# An antibody Fv against a DUF2442 protein, mutation by mutation

An aspartate in a surface loop, ringed by hydrogen-bonding side chains from both antibody chains, was the most distinctive residue of this site. The target was a DUF2442 domain-containing protein from Candidatus Accumulibacter, possibly just one domain of it. Every structure and binding verdict here came from computation rather than measurement.

Target sequence: MESVVRVVPKDGYLLELWFNTGDHRLFDARPYLQKGVFTRLQNVALFKQAYVALDTVCWPGDLDIAPETLFDRSTPLQTD

Starting Fv: VH: QVQLQQSGSEMARPGASVKLPCKASGDTFSIYSYHWVKQRHGHGPEWIGNIVPLLEVTNYAEKFKNKVTLTVDRSSRTVYMHLSRLTSEDSAVYYCTRDIYSMALPYWGQGTSLTVSS VL: DILMTQTPLSLPVSLGDQASISCRSSQNLQLGNGQAFVEWYLQRPGQSPKLLIYKASNRASGVPDRFSGSGSGTDFTLKISRVEAEDLGIYYCFQDFSLPYTFGGGTKLEIK

Here is the predicted structure of the unmutated complex.
Amino acid sequence: MESVVRVVPKDGYLLELWFNTGDHRLFDARPYLQKGVFTRLQNVALFKQAYVALDTVCWPGDLDIAPETLFDRSTPLQTD
Amino acid sequence: QVQLQQSGSEMARPGASVKLPCKASGDTFSIYSYHWVKQRHGHGPEWIGNIVPLLEVTNYAEKFKNKVTLTVDRSSRTVYMHLSRLTSEDSAVYYCTRDIYSMALPYWGQGTSLTVSS
Amino acid sequence: DILMTQTPLSLPVSLGDQASISCRSSQNLQLGNGQAFVEWYLQRPGQSPKLLIYKASNRASGVPDRFSGSGSGTDFTLKISRVEAEDLGIYYCFQDFSLPYTFGGGTKLEIK
């Protein structure tokens, strides 16, 4: 069961993620910003308020993305 | 320590294009946001746009959308700003700058002075 | 685009004076949790801008405590408690609340 332990929001609607598995990944939120209540996250200041709660990424206003989606749709990070 | 190395001066003729480099060192390259800022002599800075190298995600101010293209070369840890169809209004200092954790812009290059003249 | 309006345009001082610089935005820059997305930069003659304050009130690493930022909503202030020679230059406010990011027009801090 993958759970998010740390999130850092980045410009371009990206999330840098650390999972309990030790995985370090980058998630592109842009495909989700056209969908319903998630359109609010087009505001970069609100997007930058991402935080970890309930083992996943949440935003103020009861917005969250399932941790499985975050894991499955992200790209592994490698050191330069 | 984080450093952003830019060329000192560039010269171009009207109508031409230029490609301004910003070479990053001292930290991870692919996951930070690199921003470009224009400052004409005697004027305040203007934000042009940014790029995150790993996914090449870009944002541009509307004013610059048809003037500027941002690209990266990950192997050389270099961000490039391409300026096209140059006019005298493009003569300015262009700064490369980098964020930290999507908070502010603490790291700045020394700037490239671009002169566009016939 | 969010307009950032700074006052005054020029602020002549003597060394040791207190200085106060205002930045007003055309839109609210503060989220409901109290965070305001305003930064302050100093540009000394011939140099790149230097970050002083982020999120309205937090000093950047290495910035002396004589610099302080405050404000909320649309009104933000940078204060320098005792101006030193190295503080002379042009101060810019900057918003990273919404794209495109924008700078204020600048306030020149100069000797009388």
């Amino acid at each position: 069961m993958e759970s998010v332990v740390r999130v850092v929001p980045k410009d371009g609607y990206l999330l840098e993620l650390w999972f309990n598995t030790g995985d370090h990944r980058l998630f592109d939120a842009r495909p989700y910003l056209q969908k319903g209540v998630f359109t609010r996250l087009q505001n970069v200041a609100l997007f930058k308020q991402a935080y970890v709660a309930l083992d996943t990424v949440c935003w103020p206003g009861d917005l969250d993305i399932a941790p499985e989606t975050l894991f499955d749709r992200s790209t592994p990070l490698q050191t330069d | 320590q984080v450093q952003l190395q830019q060329s000192g001066s560039e010269m171009a003729r009207p109508g031409a294009s230029v490609k301004l480099p910003c070479k990053a060192s001292g930290d991870t390259f692919s996951i930070y946001s690199y921003h470009w800022v224009k400052q004409r002599h005697g004027h305040g800075p203007e934000w042009i746009g940014n790029i995150v190298p790993l996914l090449e995600v870009t944002n541009y101010a509307e004013k610059f959308k048809n003037k500027v293209t941002l690209t990266v070369d990950r192997s050389s840890r270099t961000v490039y700003m391409h300026l096209s169809r140059l006019t005298s209004e493009d003569s300015a200092v262009y700064y490369c700058t980098r964020d930290i954790y999507s908070m502010a812009l603490p790291y700045w290059g020394q700037g490239t002075s671009l002169t566009v003249s016939s | 685009d969010i307009l950032m309006t700074q006052t005054p345009l020029s602020l002549p001082v003597s060394l040791g004076d207190q200085a106060s610089i205002s930045c007003r935005s055309s839109q609210n820059l503060q989220l409901g949790n109290g965070q305001a997305f305003v930064e302050w930069y100093l540009q000394r003659p011939g140099q790149s801008p230097k970050l002083l304050i982020y999120k309205a009130s937090n000093r950047a690493s290495g910035v002396p405590d004589r610099f302080s930022g405050s404000g909320s909503g649309t009104d933000f202030t940078l204060k320098i408690s005792r101006v030193e020679a190295e503080d002379l230059g042009i101060y810019y406010c900057f918003q990273d609340f919404s794209l495109p990011y924008t700078f204020g027009g600048g306030t020149k801090l100069e000797i009388k």

Residues are numbered sequentially along each chain, without an antibody numbering scheme. In the starting model, that aspartate, Asp11, formed hydrogen bonds with heavy-chain His35 and Asn50 and light-chain Tyr101. The heavy-chain CDR-H2 loop lay over the target's Leu14 and Leu26, while the light chain covered its helical residues Val44, Ala45 and Gln49. Each candidate was made from the working design, the best up to that point, and compared with it.

## 1. Light-chain Y101W

Light-chain Y101W was a large setback in predicted binding. Tyr101, in CDR-L3, had hydrogen-bonded to the target's Asp11 and rested against both Asp11 and Val44. With tryptophan, the complex could not be modelled reliably, so its contacts were unknown. Losing the hydroxyl and adding a bulkier ring may both have mattered. The starting design was retained.

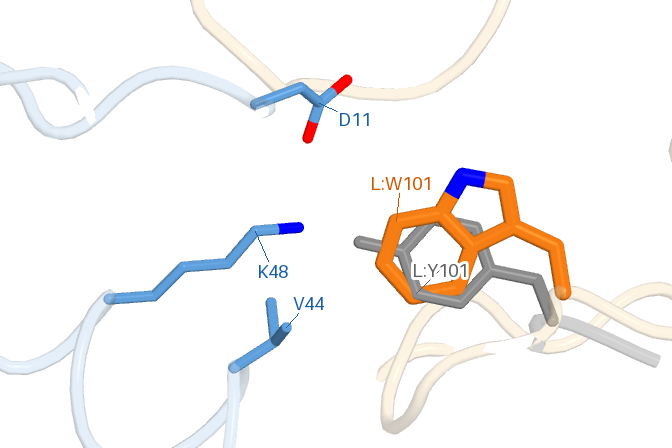
Light-chain Y101W, with the old side chain in gray, the new one in orange and the target's Asp11, Val44 and Lys48 in blue. Only one of the repeated predictions is pictured each time, with dashes for its possible hydrogen bonds; the text goes by what most predictions agree on, which may be fewer bonds.

## 2. Heavy-chain T28G

Carrying heavy-chain T28G, the Fv was predicted to bind about as before. Thr28, in CDR-H1, had no consistent contact with the target, and glycine only grazed the target's Asp80. The threonine side chain apparently contributed little. The mutation was not kept.

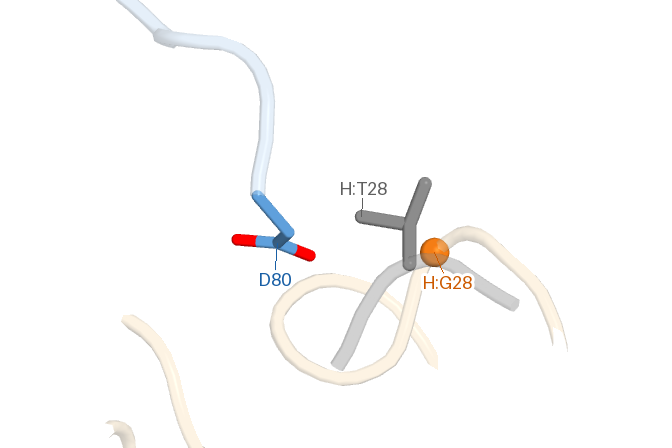
Heavy-chain T28G near the target's Asp80.

## 3. Heavy-chain N50F

With heavy-chain N50F, predicted binding came out far stronger than for the working design. Asn50, in CDR-H2, had hydrogen-bonded to the target's Asp11. Phenylalanine gave up that bond and lay against Asp11 and Gly12, while heavy-chain Ser33 gained a hydrogen bond to Asp11.

Glycine has no side chain, so it leaves backbone exposed for a flat ring to cover. The likely benefit was a closer fit over this loop, with serine helping to satisfy the carboxylate. This candidate became the working design.

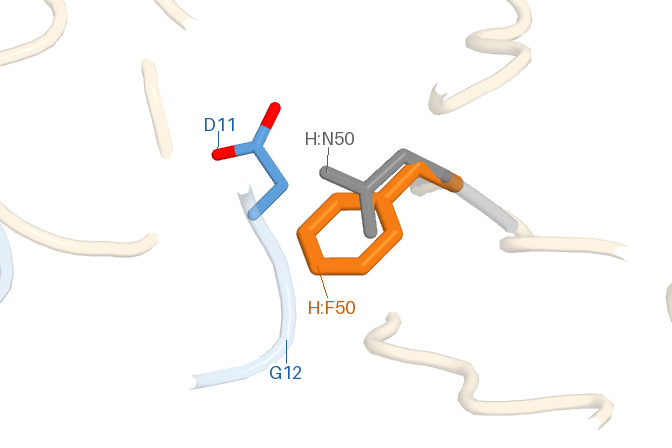
Heavy-chain N50F beside the target's Asp11 and Gly12.

## 4. Heavy-chain I100S

Heavy-chain I100S helped predicted binding. Neither isoleucine nor serine at this CDR-H3 position held a lasting contact with the target. Elsewhere, heavy-chain Ser30 lost a hydrogen bond to the target's Asp80, and heavy-chain Ser102 lost both its bond to the backbone of Pro9 and its contact with Lys48.

These losses did not explain the gain, though a smaller, polar residue may have let the loop settle differently. I100S joined N50F in the working design.

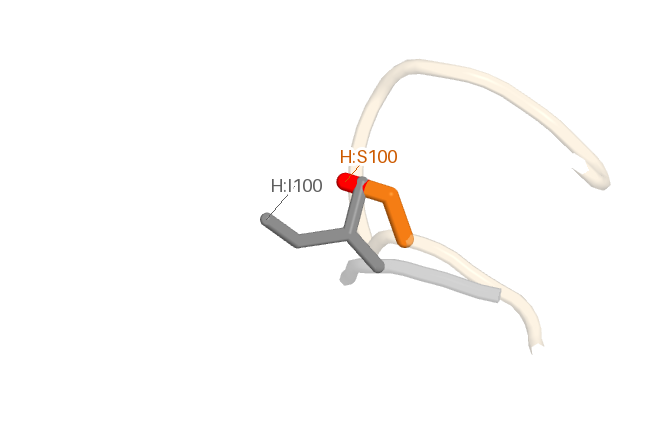
Heavy-chain I100S, with no target residue near enough to be drawn.

## 5. Heavy-chain Y32H

Heavy-chain Y32H amounted to a neutral change in the prediction. Tyr32, in CDR-H1, had not engaged the target consistently, and histidine merely brushed the target's Lys10. So marginal a contact seemed to offer little, and tyrosine stayed.

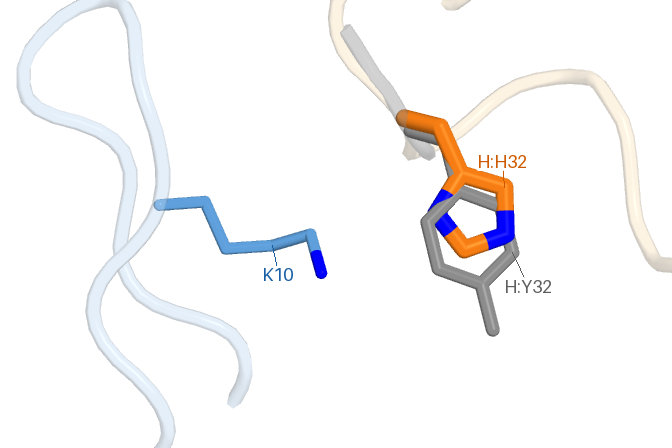
Heavy-chain Y32H near the target's Lys10.

## 6. Heavy-chain T58I

After heavy-chain T58I, the Fv was expected to bind much as it had. This CDR-H2 position stayed clear of the target with either residue, so the extra hydrophobic surface had nothing there to cover. The hydrogen bond between heavy-chain Ser30 and the target's Asp80 returned, without evident benefit. The mutation was set aside.

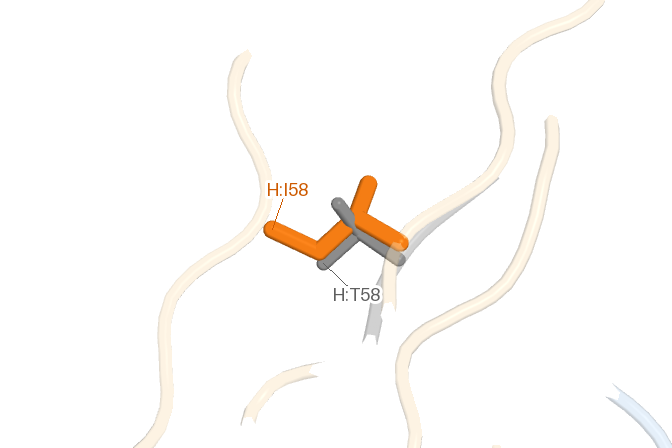
Heavy-chain T58I, with no target residue within drawing range.

## 7. Heavy-chain L54F

With heavy-chain L54F, computed binding was about equal to that of the working design. Leu54, in CDR-H2, had touched the target's Leu26, and phenylalanine extended that contact to Thr75 and Leu77. This largely nonpolar patch accommodated a ring, but wider coverage alone brought no clear gain. The working design kept leucine.

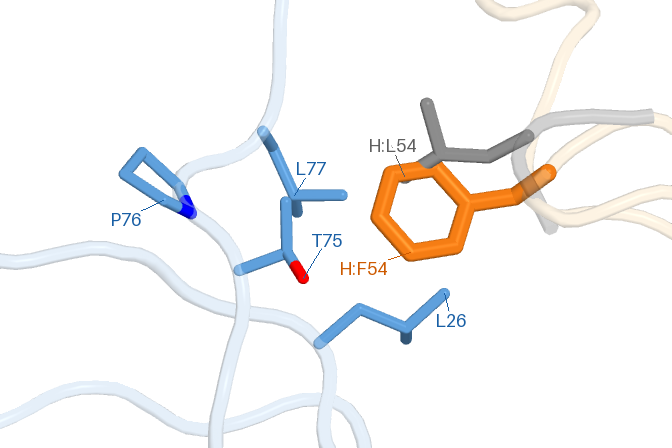
Heavy-chain L54F among the target's Leu26, Thr75, Pro76 and Leu77.

## 8. Light-chain L99I

For this Fv, light-chain L99I hindered predicted binding. Both leucine and isoleucine at this CDR-L3 position sat against the target's Val44, so the partner was unchanged. Isoleucine branches closer to the backbone, which may have spoiled the fit despite its equal size. Leucine was retained.

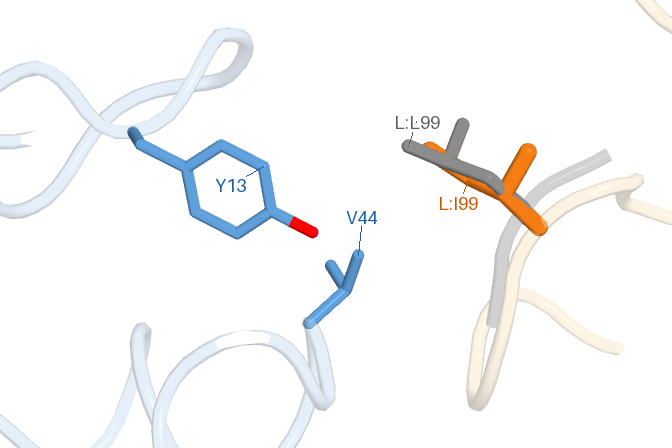
Light-chain L99I beside the target's Tyr13 and Val44.

## 9. Heavy-chain F50L

The predicted result of heavy-chain F50L was a setback. Leucine kept the contact with the target's Asp11 but lost the one phenylalanine had made with Gly12. Together with the asparagine result, this suggested that the ring's reach and flat face mattered beyond simply being hydrophobic. Phe50 stayed.

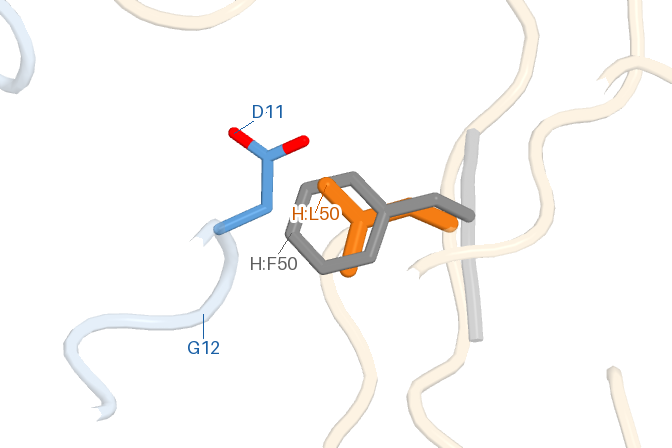
Heavy-chain F50L next to the target's Asp11 and Gly12.

## 10. Heavy-chain L55F, T58I and S102L

Bearing heavy-chain L55F, T58I and S102L, the Fv was predicted to bind about as readily as before. Leu55, in CDR-H2, had only skimmed the target's Leu14, Leu26, Asp28 and Thr75, whereas phenylalanine settled against them. Heavy-chain positions 58 and 102 had no persistent target contact before or after.

The ring filled more space, but the combined result could not show whether each mutation was neutral or their effects cancelled. None was carried forward from this candidate.

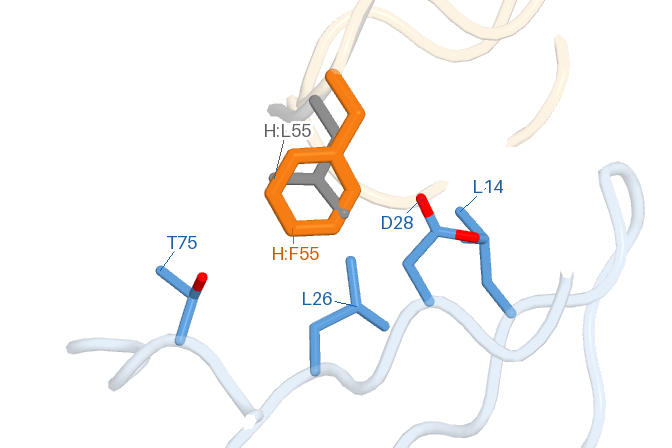
Heavy-chain L55F with the target's Leu14, Leu26, Asp28 and Thr75.

## 11. Heavy-chain F50N with light-chain D96E and L99T

With heavy-chain F50N and light-chain D96E and L99T, predicted binding came out far weaker. Beforehand, heavy-chain Phe50 had covered the target's Asp11 and Gly12, light-chain Leu99 had leaned on Val44, and light-chain Asp96 had just reached that same valine. No trustworthy model of the mutant complex emerged.

Undoing N50F and placing a smaller, polar residue by Val44 were both plausible costs, but the blame could not be divided among the mutations. The working design stood.

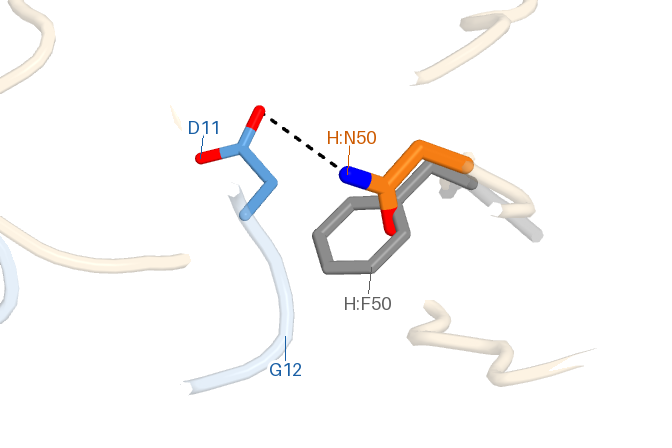
Heavy-chain F50N by the target's Asp11 and Gly12.

## 12. Light-chain L99F

Light-chain L99F hurt binding in the prediction. Phenylalanine met the target's Val44, as leucine had, and found no new partner. Since both an isomer and a larger ring had now fared worse, this spot appeared to select for leucine's particular shape. The mutation was dropped.

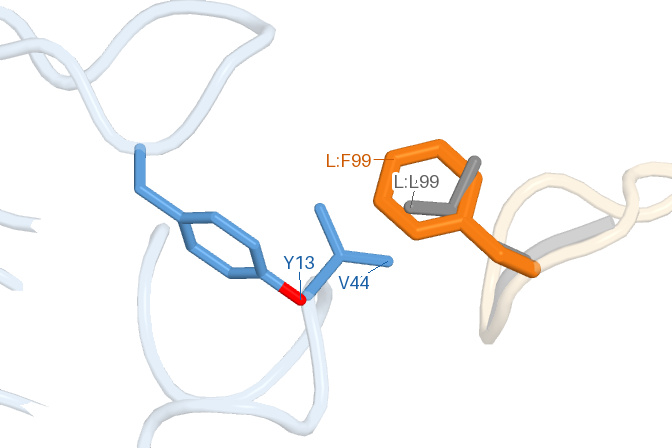
Light-chain L99F near the target's Tyr13 and Val44.

## 13. Heavy-chain L55Y

Heavy-chain L55Y proved neutral for predicted binding. Where leucine had made only glancing contacts, tyrosine pressed against the target's Leu14, Leu26 and Asp28 and hydrogen-bonded to Thr75 and the backbone of Leu26. Burying a hydroxyl means stripping away its water, a cost that may have offset the new bonds. Tyrosine was not adopted.

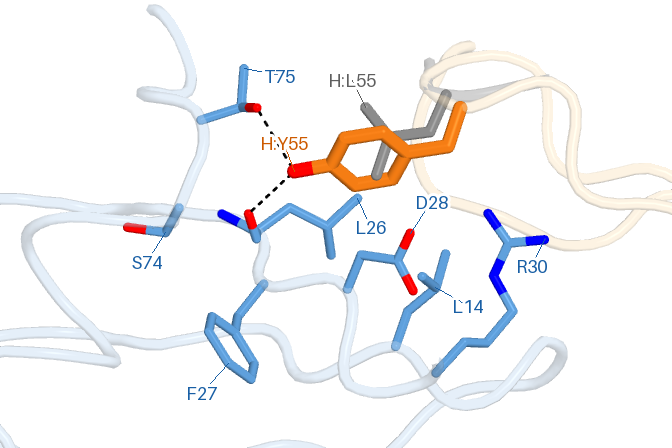
Heavy-chain L55Y amid target residues including Leu14, Leu26, Asp28 and Thr75.

## 14. Heavy-chain L54F and L55F with light-chain S98M

Given heavy-chain L54F and L55F plus light-chain S98M, the Fv was predicted to bind more readily. Heavy-chain Phe54 added the target's Thr75 and Leu77 to the existing Leu26 contact, and Phe55 firmed up the loose contacts with Leu14, Leu26, Asp28 and Thr75. In CDR-L3, methionine only grazed the target's Asn43, as serine had. Heavy-chain Ser30 regained its hydrogen bond to the target's Asp80.

The neighbouring rings may have covered the patch better together. However, L54F had been neutral alone, L55F had appeared only in combinations, and S98M was never isolated, so the credit belonged to the set. All three entered the working design.

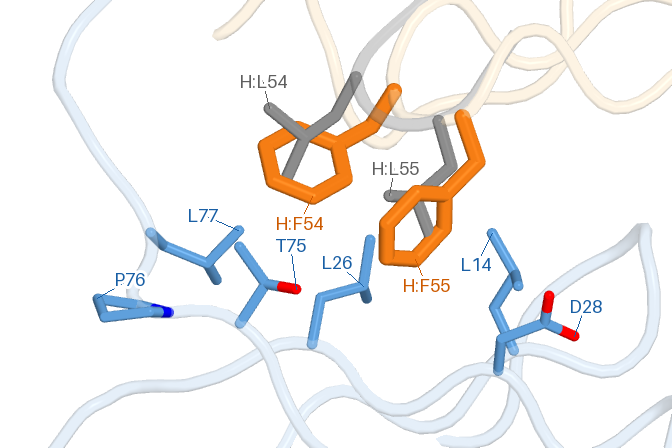
Heavy-chain L54F and L55F over the target's Leu14, Leu26, Asp28, Thr75, Pro76 and Leu77.

## 15. Light-chain F97L

With light-chain F97L, modelled binding was weaker than for the working design. Phe97, in CDR-L3, had lain against the target's Ala45, and their backbones had shared a hydrogen bond. Leucine kept the contact but lost the bond.

Light-chain Asn33 also lost its bond to the target's Gln49, and light-chain Leu31 its contact with Leu46. In exchange, light-chain Phe37 and Asp96 engaged the target's Lys48, and heavy-chain Ile31 traded its packing against Lys10 for a backbone hydrogen bond. The ring may therefore have helped seat the light chain on the helix. Phenylalanine was kept.

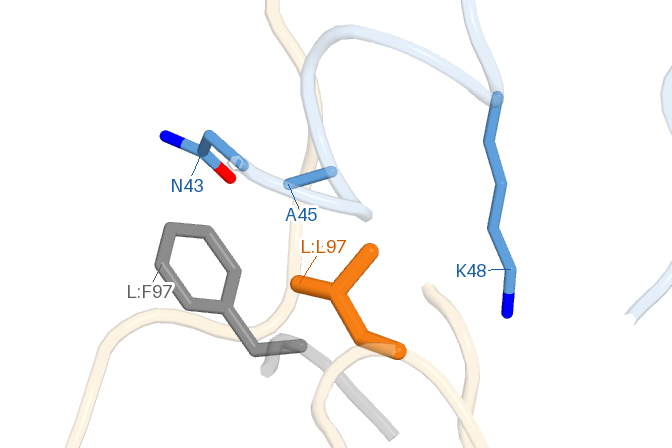
Light-chain F97L near the target's Asn43, Ala45 and Lys48.

## The final design

The best design was candidate 14, carrying heavy-chain N50F, L54F, L55F and I100S and light-chain S98M. It was predicted to bind far better than the starting Fv, with a confidently modelled interface.

Final Fv: VH: QVQLQQSGSEMARPGASVKLPCKASGDTFSIYSYHWVKQRHGHGPEWIGFIVPFFEVTNYAEKFKNKVTLTVDRSSRTVYMHLSRLTSEDSAVYYCTRDSYSMALPYWGQGTSLTVSS VL: DILMTQTPLSLPVSLGDQASISCRSSQNLQLGNGQAFVEWYLQRPGQSPKLLIYKASNRASGVPDRFSGSGSGTDFTLKISRVEAEDLGIYYCFQDFMLPYTFGGGTKLEIK

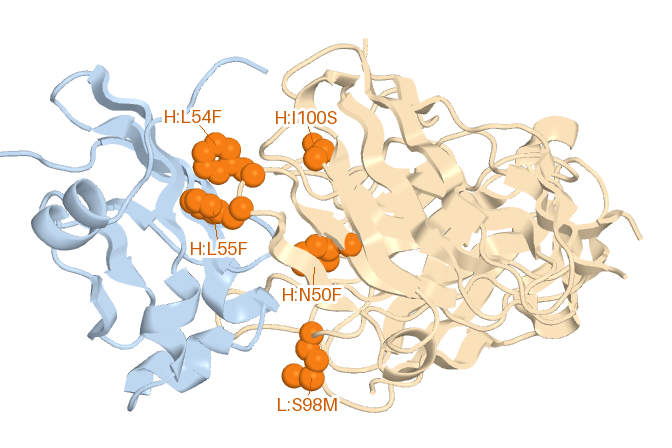
The whole final complex, with the target in pale blue, the Fv in pale orange and side chains that differ from the start as orange spheres.

## What the predictions favor at this site

At the target's Asp11 and Gly12, the predictions favored an aromatic cover from heavy-chain Phe50, with heavy-chain Ser33 and His35 and light-chain Tyr101 hydrogen-bonding to the aspartate. The target's Leu14, Leu26, Thr75 and Leu77 suited hydrophobic CDR-H2 residues, although phenylalanines at 54 and 55 improved the prediction only together and alongside light-chain S98M. In CDR-H3, serine was preferred to isoleucine at 100, and heavy-chain Tyr101 hydrogen-bonded to the target's Lys10 and Glu16 in the final model.

On the helical side, the predictions favored light-chain Leu99 against the target's Val44 and Phe97 against Ala45, with the amides of light-chain Asn33 and Gln35 bonding to Gln49. They argued against asparagine or leucine at heavy-chain 50 and, in the light chain, against leucine at 97, isoleucine or phenylalanine at 99, and tryptophan at 101. They also gave little reason to pursue glancing contacts at the rim, or to count an extra hydrogen bond as a gain in itself.